Minibinder variants against a thioredoxin domain-containing protein

The target is a thioredoxin domain-containing protein from Neoptera.

Target sequence: MLCSIRNCIPSVVRRISLFRQNNKRYEINNNSEFVNKVMNGTVPVIVNFHADWCDPCKILTPKLIELIEPMDKLDLAIVDVEENPELVHVFEVKAVPAVIAISNGLIVDKFIGLVNNEMIENLIQKLTNEGPIITESNDTKS

Starting binder sequence: SMEEMKRRVKKILLKIREVHKKLSKKYEDPELLYAKLNQEFYNIEEKERAIKALEEFIEWAEKQDDEDAKEMKKLLEEILEIVESN

A model of the two together, with the target as the first chain:
Amino acid sequence: MLCSIRNCIPSVVRRISLFRQNNKRYEINNNSEFVNKVMNGTVPVIVNFHADWCDPCKILTPKLIELIEPMDKLDLAIVDVEENPELVHVFEVKAVPAVIAISNGLIVDKFIGLVNNEMIENLIQKLTNEGPIITESNDTKS
Amino acid sequence: SMEEMKRRVKKILLKIREVHKKLSKKYEDPELLYAKLNQEFYNIEEKERAIKALEEFIEWAEKQDDEDAKEMKKLLEEILEIVESN
Repeated sequence: MLCSIRNCIPSVVRRISLFRQNNKRYEINNNSEFVNKVMNGTVPVIVNFHADWCDPCKILTPKLIELIEPMDKLDLAIVDVEENPELVHVFEVKAVPAVIAISNGLIVDKFIGLVNNEMIENLIQKLTNEGPIITESNDTKS
Repeated sequence: SMEEMKRRVKKILLKIREVHKKLSKKYEDPELLYAKLNQEFYNIEEKERAIKALEEFIEWAEKQDDEDAKEMKKLLEEILEIVESN
């Protein structure tokens, strides 16, 4: 018996906390998961389309994870184009890497092909500053 | 105007989202139809593509004996009327 009652309690609490934080970054395995977590989600989601054969994706995807995973008001959904051909078709993802921002089930921004750090940082700042409830975000674009 | 049309459509798309949440608990078929609808209305390049996406979703909704599907059809038809009147 390696686990006393007192020793087990701290481990359980830590695992529960990590489990909640892990829900902010997830891999999409099917269409139902995409709809439930991305389209029907309660916070904005950055959707990253990538492939194993895509060398620029190997730089971009880890960067997105690093930037987004610690944030409470923004999720990251990772979509392998080889595993999700229907999503690729529907969103017309003609090149990887690609980034699609979805808020309240609506596409807010879409970058197909080359995506640099400035574009990502501006997108993140826009989504987190204009999150689900910000009064000034009610202004229409001119 | 185009700005007024986009605003009217956005309001209906938000209602469609709420109805789709109910439908997605019962059916898998509308998931790609809903995603495709949002793709076509993000940056409307050709009305015919948007109309086709609406008509495909309406056709799906018509086949279901379901009150949420009937509400979905009504909302999609409202958008269709707005798009066709422009």

All structures and changes in binding described here are computational predictions, and none has been checked by experiment.

What does Q39E, in the binder's second helix, do to the starting design?

Prediction: The candidate ranks worse. Binder Q39 rests against target F91 and hydrogen-bonds to target K110. Glutamate keeps the F91 contact, reaches target I107 and forms a salt bridge with K110, while binder H20 gains a hydrogen bond to target N40. However, the new negative charge lies near target E92, and repulsion may offset these gains. The starting sequence remains the working design.

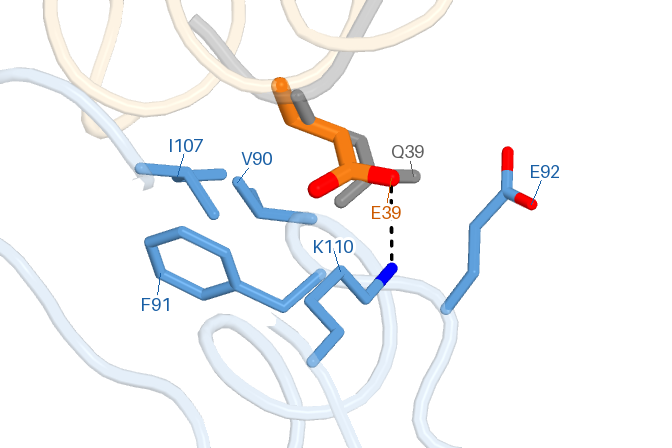
Q39E near target F91, E92, I107 and K110, with the old side chain in gray, the new one in orange and target residues in blue. Only one of the repeated predictions is pictured each time, with dashes for its possible hydrogen bonds; the text goes by what most predictions agree on, which may be fewer bonds.

How does K21H in the first helix fare?

Prediction: Computed binding goes down sharply. Binder K21 lies against target N40, which histidine only grazes, suggesting that the shorter, stiffer side chain cannot match lysine's reach. A new hydrogen bond from binder N38 to the backbone of target G105 does not make up the difference, and K21 stays.

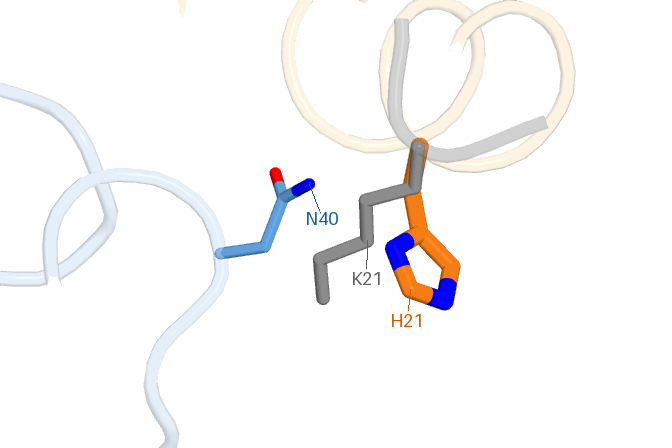
K21H beside target N40.

Does E40D in the second helix make a difference?

Prediction: The ranking is about the same. Aspartate is shorter than glutamate but equally negative, so a like charge remains near target E92. Binder Q39 picks up a contact with target I107 without evident benefit. The working design keeps E40.

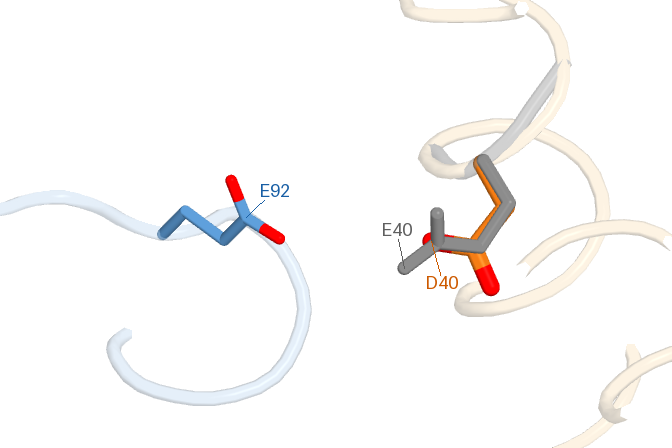
E40D shown with target E92.

What happens with N38S, also in the second helix?

Prediction: This candidate outperforms the working design in silico. Binder N38 leans on target M39, whereas serine hydrogen-bonds to the backbone of target G105 and I107. Binder Y34 also gains contact and a backbone hydrogen bond with target G105, and binder L32 reaches target L87. In exchange, binder R17 loses its bond to the backbone of target N40, and binder E31 loses some of its hold on target S32. The smaller side chain may let the helix settle closer to the target strand. N38S is carried forward.

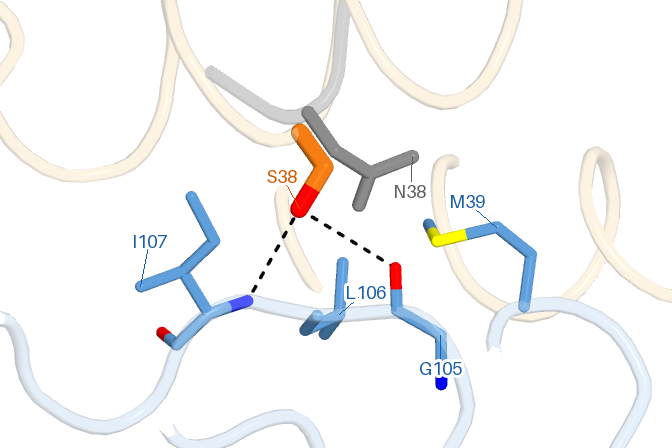
N38S among target M39, G105, L106 and I107.

What is the effect of L13I in the first helix?

Prediction: Predicted affinity is lower, so L13 is retained. Both leucine and isoleucine touch target L106, and the contacts do not explain the drop. Isoleucine branches closer to the backbone, which may suit this helical position less well.

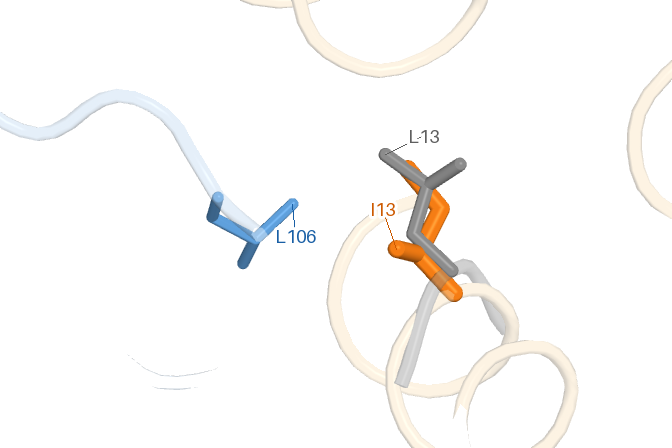
L13I next to target L106.

How does the design respond to Y42E in the second helix?

Prediction: It underperforms by a wide margin in silico. Binder Y42 lies across target I107, D109 and K110 and hydrogen-bonds to D109. Glutamate retains only a faint contact with I107, and binder Y34 loses its bond to the backbone of target G105. Removing the broad ring probably costs packing, and an acid may be unwelcome near target D109. Y42 stays.

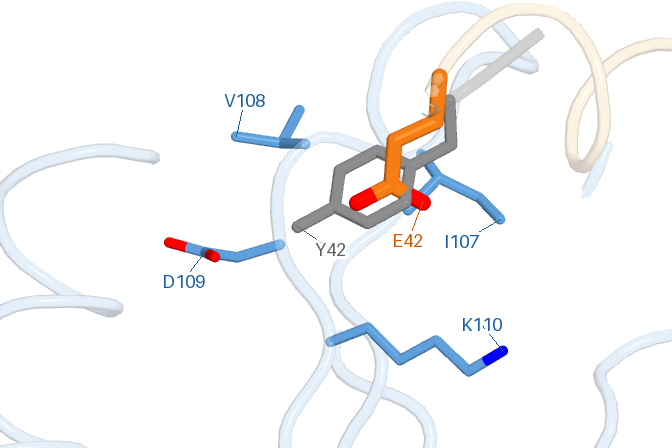
Y42E alongside target I107, V108, D109 and K110.

What follows from A35L in the second helix?

Prediction: The mutation is expected to enhance affinity. Binder A35 touches target M39 and F91, and leucine extends this to target F34 and V35, apparently filling a hydrophobic patch that a methyl group leaves partly uncovered. Binder E31 gains contacts with target S32 and V35, including a hydrogen bond to S32. Binder S24 gives up its hydrogen bond to target N40, and binder L32 loses touch with target N31 and L87. A35L joins N38S in the working design.

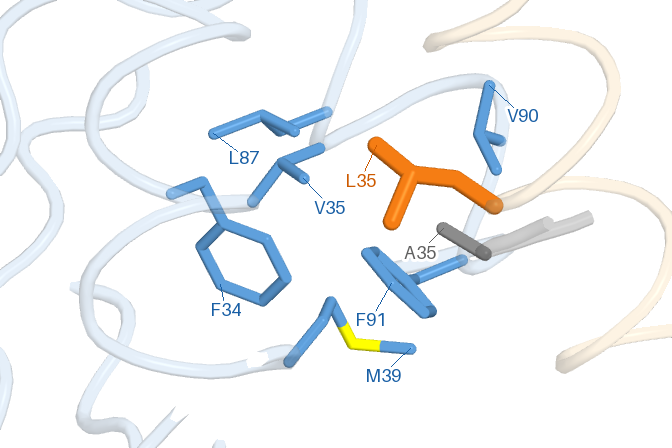
A35L with target F34, V35, M39, L87, V90 and F91.

What if binder position 38 changes again, through S38M?

Prediction: Computed binding holds about level. With L35 in place, binder S38 only brushes target M39, G105 and I107. Methionine sits against M39, and binder K36 gains a salt bridge with target E92. A larger residue is therefore tolerated here, so neither small size nor serine's earlier hydrogen bonds appear essential. S38 is kept.

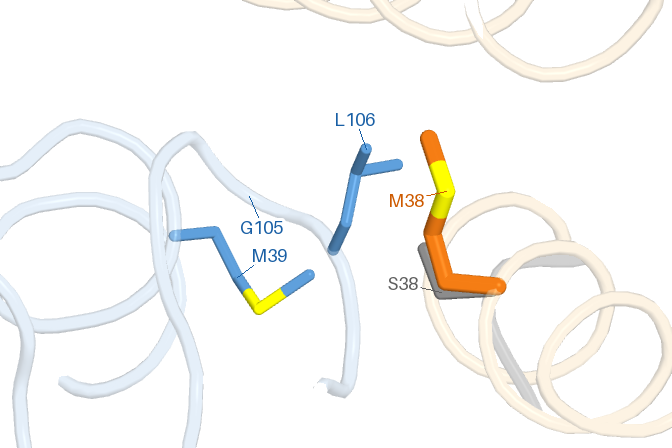
S38M near target M39, G105 and L106.

What do P30S and F41M, both in the second helix, do together?

Prediction: The pair ranks better, and both mutations enter the working design. Neither position makes lasting contact with the target before or after, so the interface offers no explanation. Replacing a rigid proline or a bulky phenylalanine could alter the binder's own shape or packing, but the gain cannot be assigned to either mutation alone.

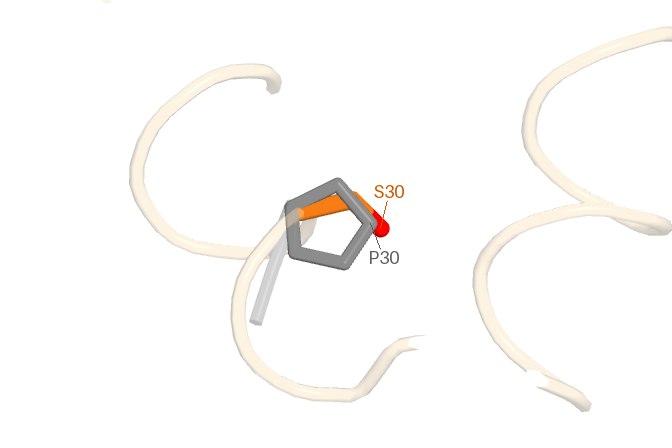
P30S, with no target residue close enough to be drawn.

How does Q39E fare when combined with Y42F in the same helix?

Prediction: Predicted affinity is essentially unchanged. Binder E39 keeps the contact with target F91 and turns the hydrogen bond to target K110 into a salt bridge, again close to the negative target E92. Binder F42 covers target I107, D109 and K110 as tyrosine does, suggesting that the ring matters more than the hydroxyl. Q39E alone ranks worse in the starting design, and either Y42F or the intervening mutations could account for the difference. Neither mutation is adopted.

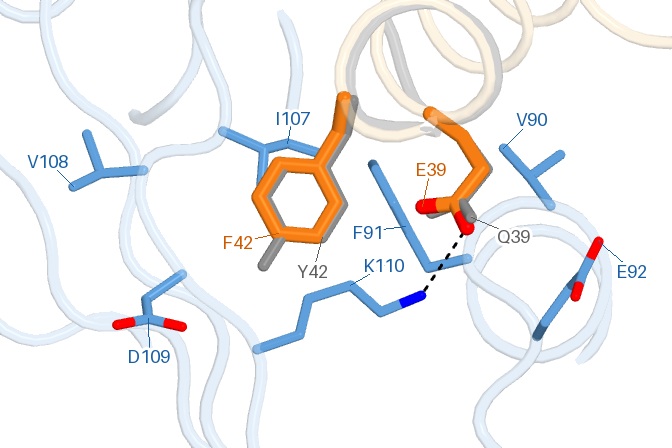
Q39E and Y42F with target F91, E92, I107, D109 and K110.

Does L32V in the second helix shift the ranking?

Prediction: The candidate ranks roughly level with the working design. Binder L32 touches target N31 and E86, while the shorter valine reaches only E86. The contact with N31 thus seems to contribute little. L32 remains.

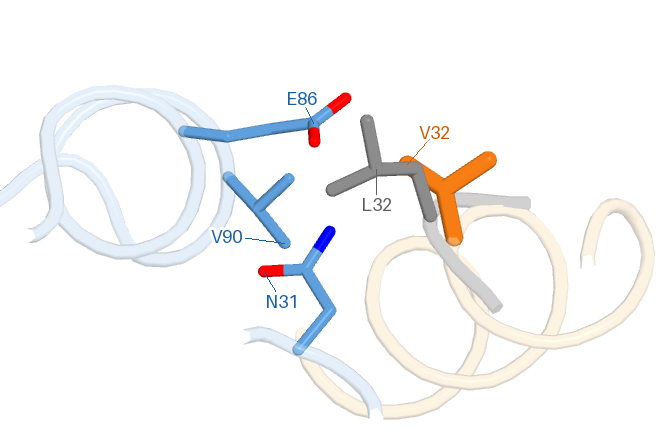
L32V near target N31, E86 and V90.

What comes of E28F, early in the second helix?

Prediction: Little change in affinity is expected. Binder E28 hydrogen-bonds to target S32, whereas phenylalanine has no polar side-chain group and hardly meets that serine. The bond appears dispensable, perhaps because water can take its place. The mutation is not carried forward.

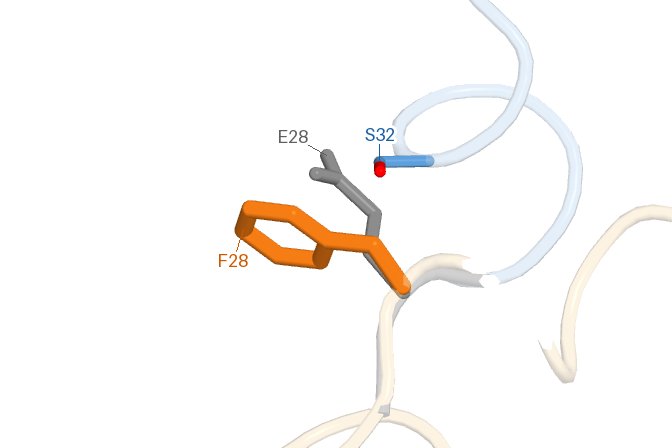
E28F beside target S32.

How does the charge reversal R49E in the third helix play out?

Prediction: It performs about as well as the working design in silico. Binder R49 forms a salt bridge with target E92, and glutamate has no persistent target partner. Salt bridges exposed to water often give little net energy, which may be the case here. R49 stays.

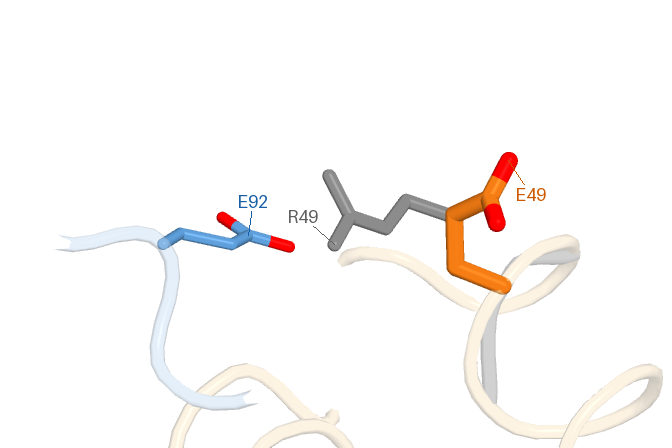
R49E shown with target E92.

What about K10L in the first helix together with E28R in the second?

Prediction: Computed binding scarcely moves. Leucine at binder position 10 touches target L106 as lysine does, plausibly standing in for lysine's hydrocarbon stem. Arginine at binder position 28 loses the hydrogen bond to target S32 and only skims it, much like phenylalanine. Opposing effects cannot be excluded, and neither mutation is kept.

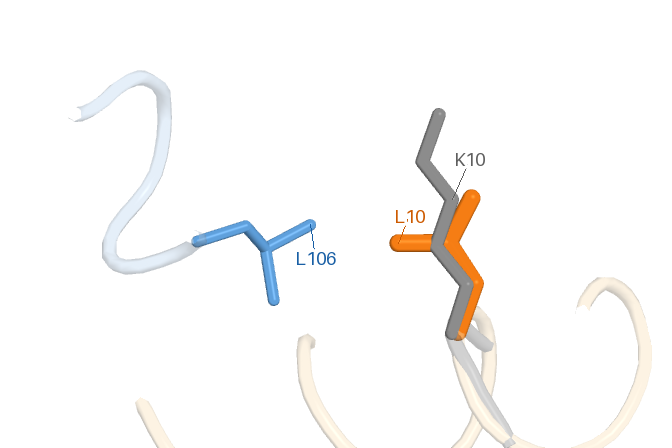
K10L next to target L106.

What does an aromatic ring do in the second helix, with Q39Y?

Prediction: The ranking stays much the same. Tyrosine preserves glutamine's contact with target F91 and its hydrogen bond to target K110, adds contact with target E92 and I107, and hydrogen-bonds to E92. Binder Y42 also gains a bond to the backbone of target K110. The added contacts bring no clear benefit, possibly because burying polar groups has its own cost. Q39 is retained.

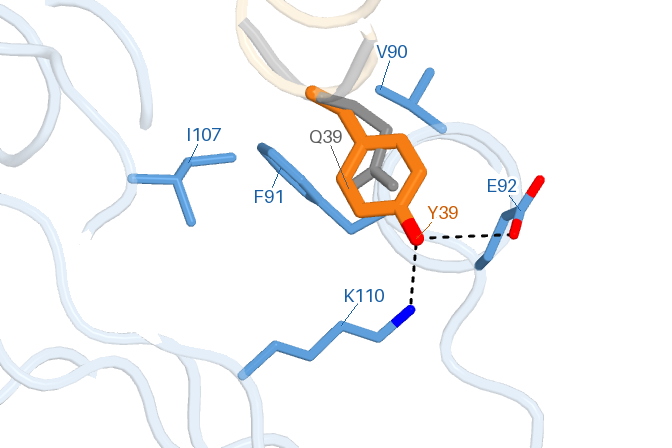
Q39Y among target V90, F91, E92, I107 and K110.

Does K36R in the second helix matter?

Prediction: Predicted affinity is similar. Binder K36 makes only glancing contact with target V90 and E92, and arginine, with the same positive charge, just grazes V90. Neither seems engaged enough to matter, and K36 stays.

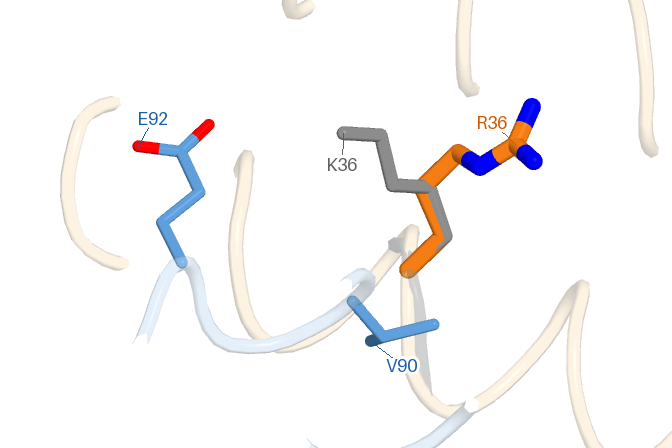
K36R near target V90 and E92.

What is the result of R49H in the third helix?

Prediction: The candidate ranks on a par with the working design. Histidine loses the salt bridge to target E92 and finds no stable contact in its place. As with R49E, this suggests that the bridge is optional. The working design keeps R49.

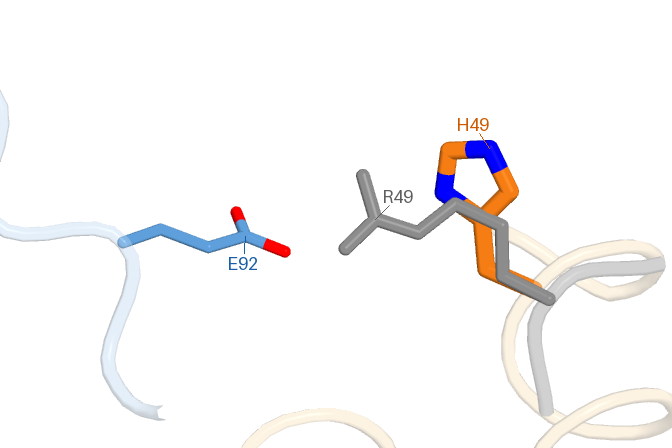
R49H shown with target E92.

The best design overall carries P30S, A35L, N38S and F41M. It ranks far better than the start, and its interface is predicted with confidence.

Final binder sequence: SMEEMKRRVKKILLKIREVHKKLSKKYEDSELLYLKLSQEMYNIEEKERAIKALEEFIEWAEKQDDEDAKEMKKLLEEILEIVESN

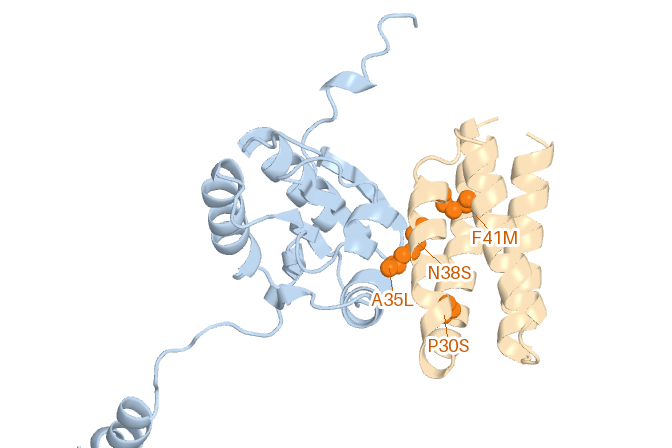
The whole final complex, with the target in pale blue, the binder in pale orange and side chains that differ from the start as orange spheres.

What does this target want from a binder?

The predictions favor well-fitted packing from the binder's first two helices. Binder position 35 does better with leucine than alanine, reaching target F34, V35, M39 and F91. Position 42 favors an aromatic ring over target I107, D109 and K110. In the first helix, the preferred residues are lysine at 21, against target N40, and leucine at 13, against target L106. Serine ranks above asparagine at binder position 38, with methionine comparable to serine in a later design, and binder S30 and M41 are favored as a pair. Binder R17 and E31 supply hydrogen bonds to the target backbone, and binder L14 and Y34 add packing, though no candidate tests these positions.

The predictions argue against glutamate at binder position 42 and histidine at 21 most strongly, and also against isoleucine at 13. At binder position 39, near target E92, neutral glutamine or tyrosine is a safer choice than glutamate. Binder positions 10, 28, 32, 36, 40 and 49 tolerate the substitutions tried, and an extra hydrogen bond or salt bridge is not by itself a reason to expect higher affinity.